Scientist: How does a binder grip a small greasy patch surrounded by charges? That is the problem on this bacterial DUF2384 domain-containing protein, and the starting design is a 64-residue minibinder.

Target: MKKRDFKEALFQLLDISIEDMTFCEKMVFVEKLMIEYQRTNEDKRDTSMKGKKWTDEELKIILSDASSESNCLKYAKLFKRGYGSIEQIYRWSTTPITIMSDERKEDSFIIQIKKVSRELGLRG

Starting binder: STRVERLVSLVILFVRYTLPDDPERAARVVEEAEAIARDFEASGGTPEEERRAQRRLLRLIHSI

In silico complex, binder last:
């Protein structure tokens, strides 16, 4: 299939009404679908760094940006990791240490995330 | 400083990934990152100057 033919078919599909969504709601929905499609197709991109330790500098790049699905996908692609790995970094950064179990308070990765968050001036 | 150097290396990686079709802009971003590192070295490398250099590098990364 040529790029032009694919575009025409996709735009015809995008013109179809979806429930009672406004145009803006539909565009947000479609954006979420594109993120979801990429999340479920991680085997089609480079994830060779999965399971390896993170540097403080890599965490600084991630944590100094907004925690969003779009950024989770962006940094997963940049750092060759899973989407869930980036999502977990954001989740640990925003989870107050006072509500964590004693086991999690001693986790070296969580300690690293909290250290980087403090260096950036973020609450933790 | 290894922290500033690591961030410069990450800028280089990031522009290759984000700007593969814009080599002129990629070169300009890398040059700016290297200038930030040189300014840090010239400042004597104090912890305060290190934090300033890191903030500049992070701002640069997020601007592309």

Colleague: The target's helices display nonpolar Ile61, Leu78 and Phe79 among charged residues such as Glu57, Lys60 and Asp65. Every structure and binding effect we discuss is computed, not measured. Each mutant is compared with its parent, the best binder so far.

Scientist: Binder Tyr17, in helix 1, rests against target Lys77 and Leu78. True or false: p.Tyr17Leu boosts predicted affinity.

Colleague: False; predicted affinity falls sharply. No reliable bound structure emerges, so it is only a guess that this parent suffers from leucine's shorter reach.

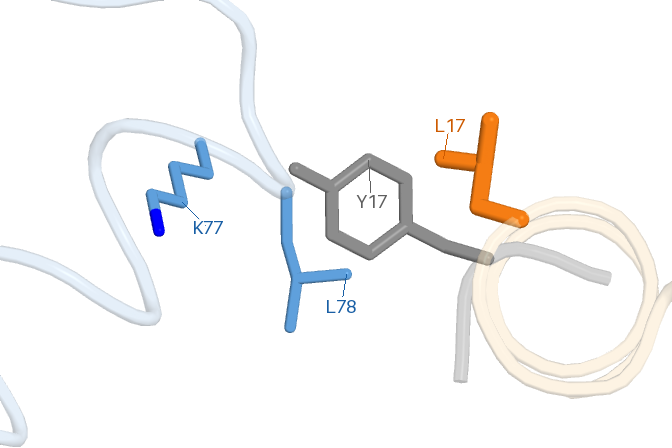
Binder p.Tyr17Leu beside target Lys77 and Leu78, with the old side chain gray, the new one orange and target residues blue. Throughout, dashed lines are the polar contacts of just the one model drawn; a bond that most other predictions lack is treated as absent in the text.

Scientist: Binder Leu10, also in helix 1, lies against target Glu57, Glu58 and Ile61. Will p.Leu10Ser let the binder engage more strongly?

Colleague: No, far less strongly in the prediction, and its placement becomes uncertain. Small, polar serine probably cannot cover target Ile61 and the glutamates' carbon stems as leucine does.

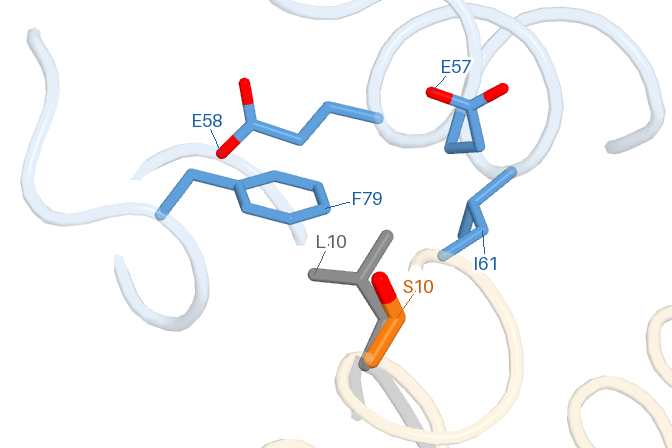
Binder p.Leu10Ser laid onto the parent's pose, with target Glu57, Glu58, Ile61 and Phe79.

Scientist: Take p.Tyr17Leu/p.Gly45Arg/p.Ile64Leu. Binder Tyr17 touches target Lys77 and Leu78, while the two loop residues have no steady partner. Does the modelled complex tighten or loosen?

Colleague: It loosens greatly, leaving no trustworthy contacts to inspect. The loop mutations fail to rescue binder Leu17 here.

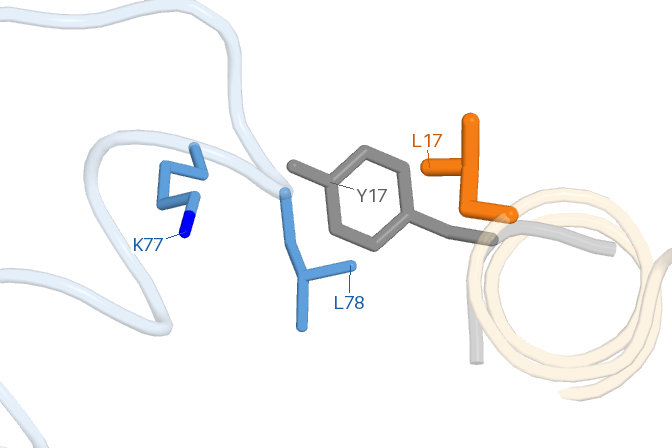
Binder p.Tyr17Leu with target Lys77 and Leu78.

Scientist: Gain, loss or no change from just p.Tyr17Leu/p.Ile64Leu, replacing that same contacting tyrosine and the free terminal isoleucine?

Colleague: A large predicted loss, again without a dependable structure. The previous drop therefore does not require binder Arg45.

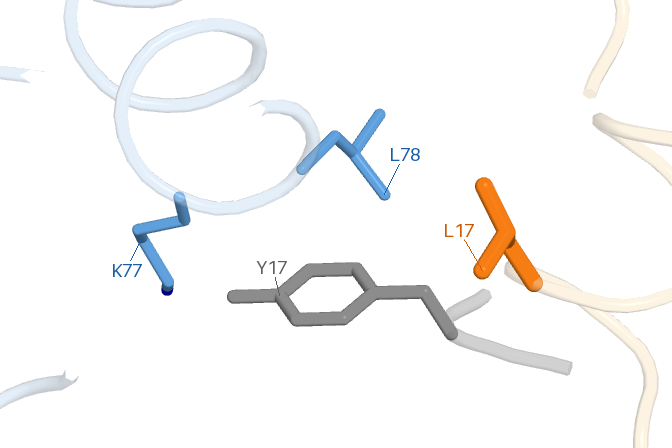
Target Lys77 and Leu78 beside binder p.Tyr17Leu.

Scientist: Binder Gln54, in helix 3, hydrogen-bonds to target Lys60. Is complex formation favoured or disfavoured when it changes too, in p.Tyr17Leu/p.Gln54Met/p.Ile64Leu?

Colleague: Strongly disfavoured in the model, with no clear docking position. Methionine cannot match the amide's hydrogen bonding, but the other two mutations already fare badly without it.

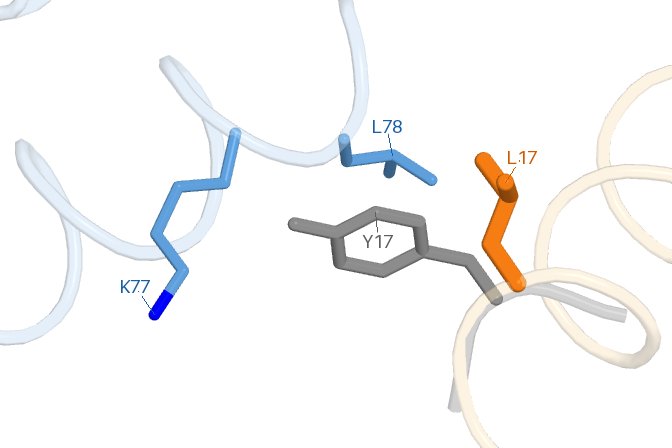
Binder p.Tyr17Leu laid onto the parent's pose, with target Lys77 and Leu78.

Scientist: In helix 1, binder Arg3 touches target Glu57, pairs with Glu119 and sits near Lys60. Binder Leu13 grazes target Leu78, and binder Phe14 presses against target Tyr75 and Leu78. True or false: p.Arg3Ile/p.Leu13Tyr/p.Phe14Ala raises computed affinity.

Colleague: False; computed affinity drops steeply, and the binder finds no convincing position. Losing a salt bridge and an aromatic ring could each hurt, as could the added tyrosine's bulk, but their effects cannot be separated.

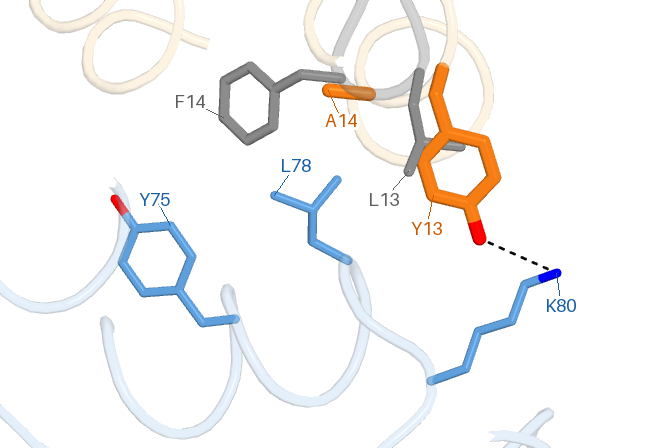
Binder p.Leu13Tyr/p.Phe14Ala with target Tyr75, Leu78 and Lys80.

Scientist: Will p.Leu13Gln/p.Asp39Glu/p.Ile64Leu make the binder engage more strongly? Its Leu13 only brushes target Leu78, while its Asp39, in helix 2, and Ile64 make no lasting contact.

Colleague: Yes, more strongly by prediction, and this becomes the parent. Binder Gln13 still brushes target Leu78, Leu64 just reaches target Lys74, and binder Glu39 stays clear. Glutamine may suit a partly exposed edge, and glutamate generally favours helices more than aspartate does, but no single mutation can take the credit.

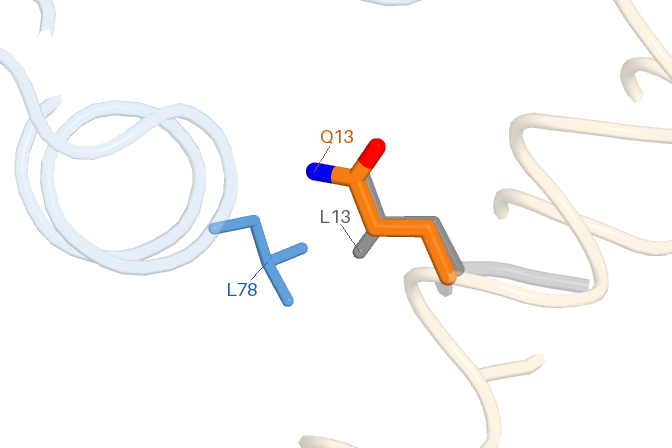
Binder p.Leu13Gln with target Leu78.

Scientist: On this parent, p.Tyr17Leu/p.Gln54Met replaces the ring against target Lys77 and Leu78 and the amide bonded to target Lys60. Is the modelled complex tighter or looser?

Colleague: Looser in the model. Binder Leu17 keeps only target Leu78, while binder Met54 loses the hydrogen bond and skims target Glu57. Giving up both lysine contacts together may be the cost.

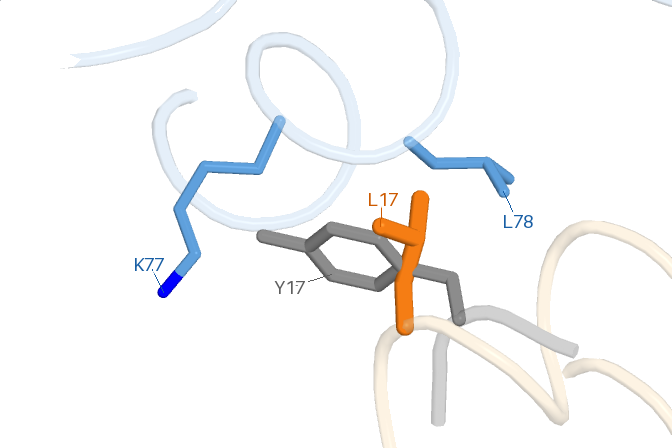
Binder p.Tyr17Leu near target Lys77 and Leu78.

Scientist: Binder Val11 sits in helix 1 without a steady target contact. Gain, loss or no change from p.Val11Ala?

Colleague: A predicted gain, and it is carried forward. Alanine has no steady partner either, so contacts don't explain it. Its greater helix propensity may stabilise the helix that carries much of the binding face.

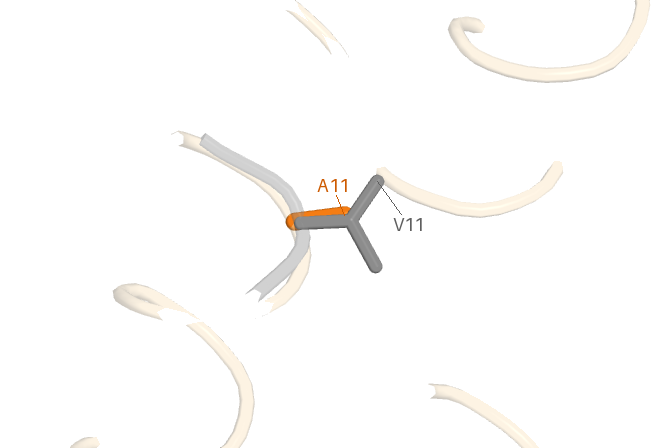
Binder p.Val11Ala, with no target residue close enough to draw.

Scientist: Binder Leu7, in helix 1, touches target Glu57 and Ile61, and binder Tyr17 meets target Lys77 and Leu78. In helix 3, binder His62 rests on target Ser64 and Asp65, hydrogen-bonding to that serine, to the target's Ile61 backbone and, through its own backbone, to target Lys74. Does p.Leu7Phe/p.Tyr17Glu/p.His62Gln favour or disfavour complex formation?

Colleague: The prediction strongly disfavours it. Binder Phe7 adds target Lys60, binder Glu17 keeps only target Leu78, and binder Gln62 retains the hydrogen bonds but loses packing against target Ser64. Binder Leu10 also loses target Glu57. The bulkier phenylalanine may shift the fit, though any of the three could contribute.

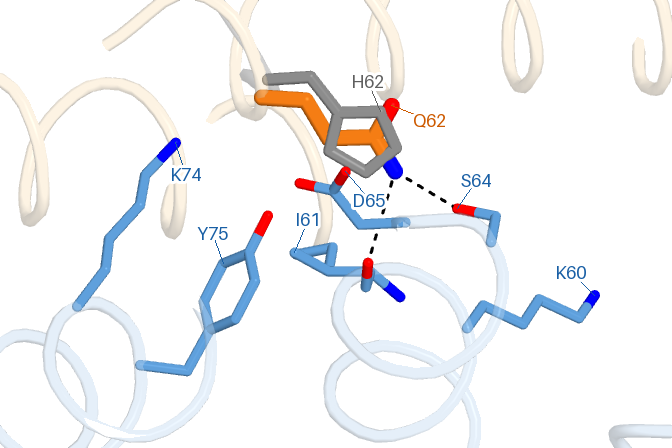
Binder p.His62Gln with target Ile61, Ser64, Asp65 and Lys74.

Scientist: True or false: p.Gly45Arg alone, at a loop position with no steady target contact, boosts predicted affinity.

Colleague: False; predicted affinity stays about level, and the parent is kept. The arginine finds no lasting partner, which probably explains the indifference.

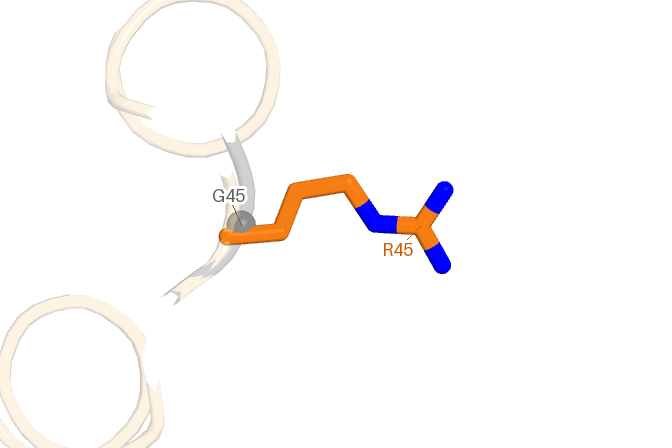
Binder p.Gly45Arg, with no target residue close enough to draw.

Scientist: Consider p.Tyr17Leu/p.Arg55Glu/p.His62Gln. The tyrosine meets target Lys77 and Leu78, the histidine bonds around target Ser64, and the helix 3 arginine has no steady contact. Will the binder engage more strongly?

Colleague: No, much less strongly in the model. Binder Leu17 touches only target Leu78, and binder Glu55 stays clear. Binder Gln62 again keeps the hydrogen bonds without packing against target Ser64, hinting that the histidine ring matters, although the charge reversal could also hurt.

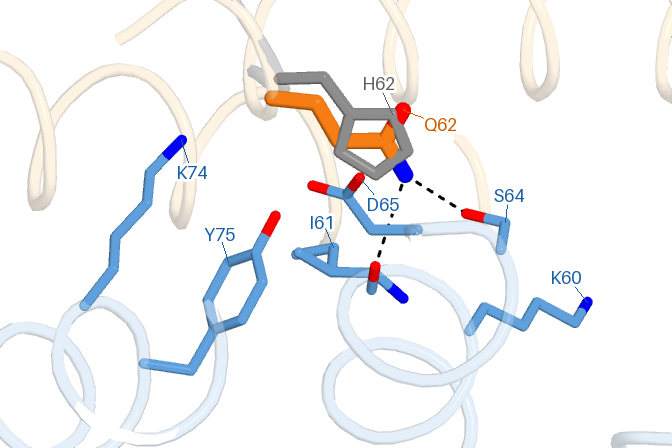
Target Ile61, Ser64, Asp65 and Lys74 around binder p.His62Gln.

Scientist: Binder Leu58 lies against target Lys60 and Ile61, a helical turn from binder His62 and its hydrogen bonds. Does p.Leu58Asp/p.His62Asp tighten or loosen the computed complex?

Colleague: It loosens it severely, and no credible arrangement is predicted. One carboxylate would probably have to shed water beside target Ile61, while the other could repel target Asp65.

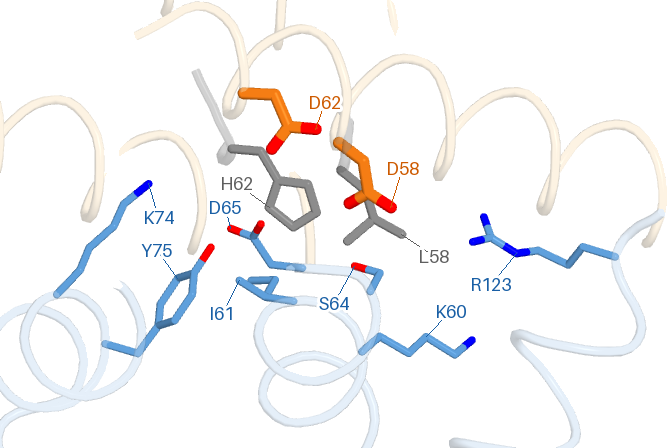
Binder p.Leu58Asp/p.His62Asp laid onto the parent's pose, with target Lys60, Ile61, Ser64 and Asp65.

Scientist: In this parent, binder Phe14 nestles among target Ile61, Leu78 and Phe79. Gain, loss or no change from p.Phe14Met?

Colleague: A large predicted loss. Methionine holds only target Leu78. Being nonpolar is apparently not enough; a broad, rigid ring seems to span this patch better than a flexible chain.

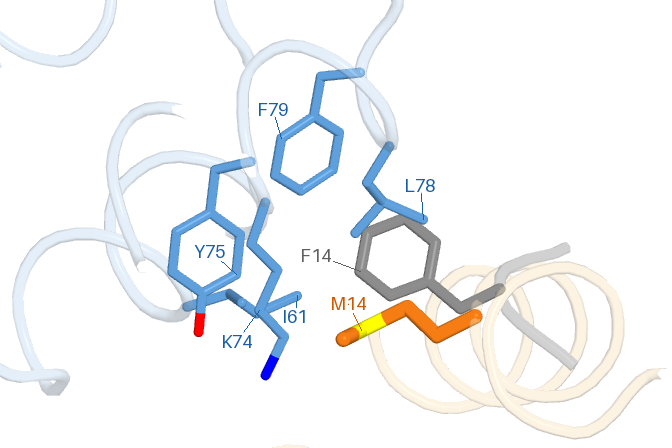
Binder p.Phe14Met with target Ile61, Tyr75, Leu78 and Phe79.

Scientist: Is binding favoured or disfavoured by p.Phe14His/p.His62Gln, which changes both the ring on that patch and the histidine at target Ser64?

Colleague: Heavily disfavoured in the prediction, with the bound geometry unresolved. A smaller, polar ring probably suits the greasy patch poorly, though the glutamine may share the blame.

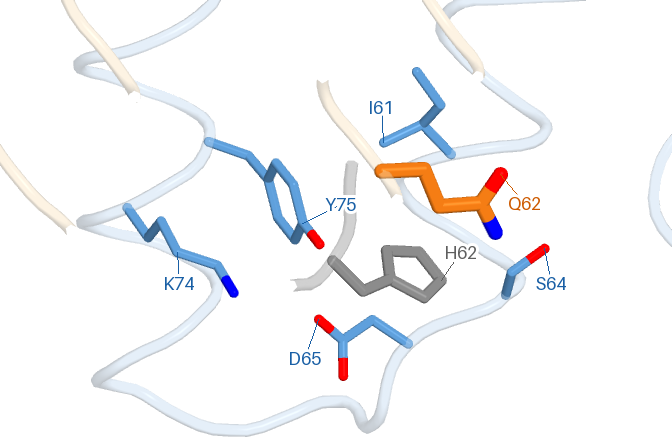
Binder p.His62Gln with target Ile61, Ser64, Asp65, Lys74 and Tyr75.

Scientist: Binder Arg3 leans on target Glu57 but lies near the like charge of target Lys60. True or false: p.Arg3Asn improves expected affinity.

Colleague: False; expected affinity falls a long way. Asparagine scarcely reaches either residue. Arginine's length and its charge near the glutamate seem to outweigh any repulsion from the lysine.

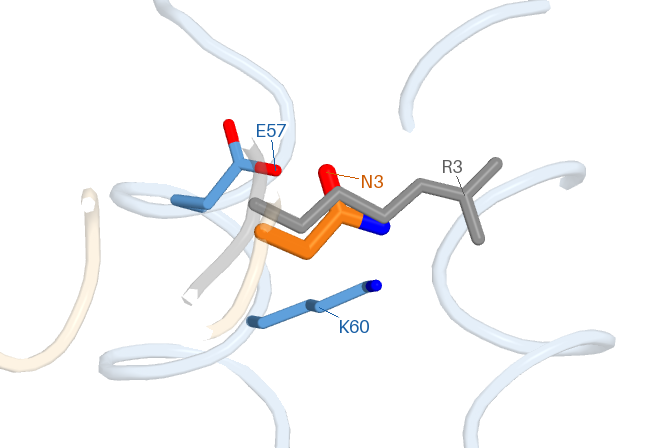
Binder p.Arg3Asn with target Glu57 and Lys60.

Scientist: Binder Tyr17 still meets target Lys77 and Leu78, and binder Gly45 has no steady partner. Will p.Tyr17Leu/p.Gly45Arg let the binder engage more strongly?

Colleague: Yes, more strongly in the model, and both mutations are kept. Binder Leu17 touches only target Leu78 and binder Arg45 stays clear, so contacts don't explain the gain. The arginine alone changes little on this parent, and the leucine alone is very costly on the starting design. The leucine's effect seems to depend on the surrounding sequence.

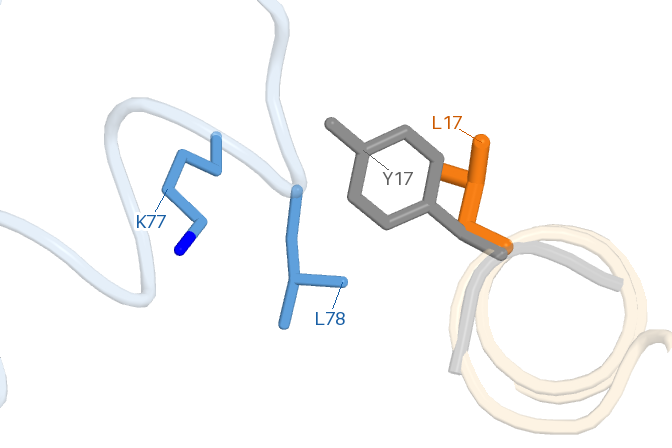
Binder p.Tyr17Leu alongside target Lys77 and Leu78.

Scientist: Binder Arg3 and Arg6 both lie against target Glu57, the latter forming a salt bridge, and binder His62 keeps its network around target Ser64. Does p.Arg3Gly/p.Arg6Tyr/p.His62Gln tighten or loosen the modelled complex?

Colleague: The modelled complex loosens greatly and has no reliable shape. Removing both positive charges beside target Glu57 is a plausible cause, but glycine may also fray the helix, and the histidine ring is gone too.

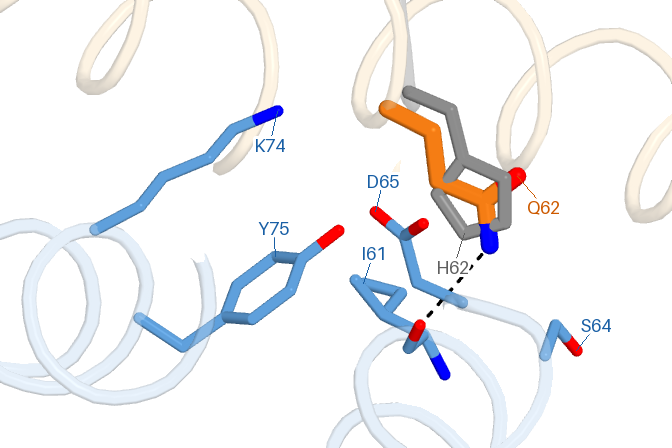
Binder p.His62Gln near target Ile61, Ser64, Asp65 and Lys74.

Scientist: Which design comes out best overall?

Colleague: The one carrying p.Val11Ala/p.Leu13Gln/p.Tyr17Leu/p.Asp39Glu/p.Gly45Arg/p.Ile64Leu, which is predicted to bind far better than the start, with a confidently modelled interface.

Final binder: STRVERLVSLAIQFVRLTLPDDPERAARVVEEAEAIAREFEASGRTPEEERRAQRRLLRLIHSL

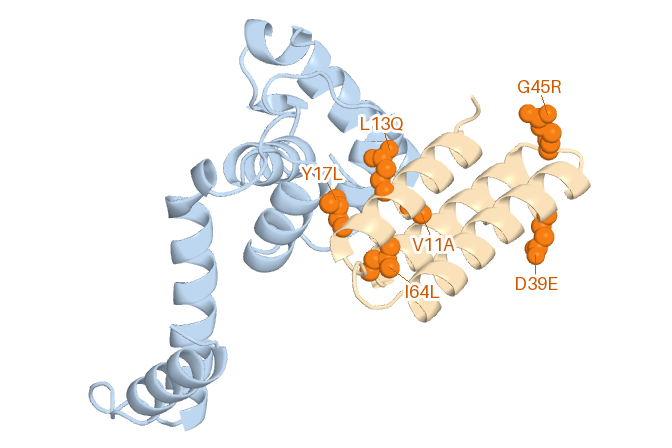
The whole final complex, with the target pale blue, the binder pale orange and side chains that differ from the start as orange spheres.

Scientist: So what does this target want from a binder?

Colleague: The predictions favour nonpolar cover over target Ile61, supplied by binder Leu7, Leu10, Leu58 and the binder's own Ile61, with binder Phe14 bridging across to target Leu78 and Phe79. At the rim, they favour long, positive side chains at binder positions 3 and 6 beside target Glu57. The best design also keeps binder Gln54 bonded to target Lys60, and binder His62 packing and hydrogen-bonding around target Ser64. Single mutations support binder Arg3, Leu10 and Phe14; the case for the others rests on contacts or combined mutations.

The predicted gains come from the edge of the interface or outside it, including alanine at binder position 11, while the choice of tyrosine or leucine at 17 depends on the rest of the binder. The predictions favour making changes there, and avoiding small polar or acidic residues over the greasy patch, a flexible substitute for binder Phe14, or short, neutral replacements for the arginines at target Glu57.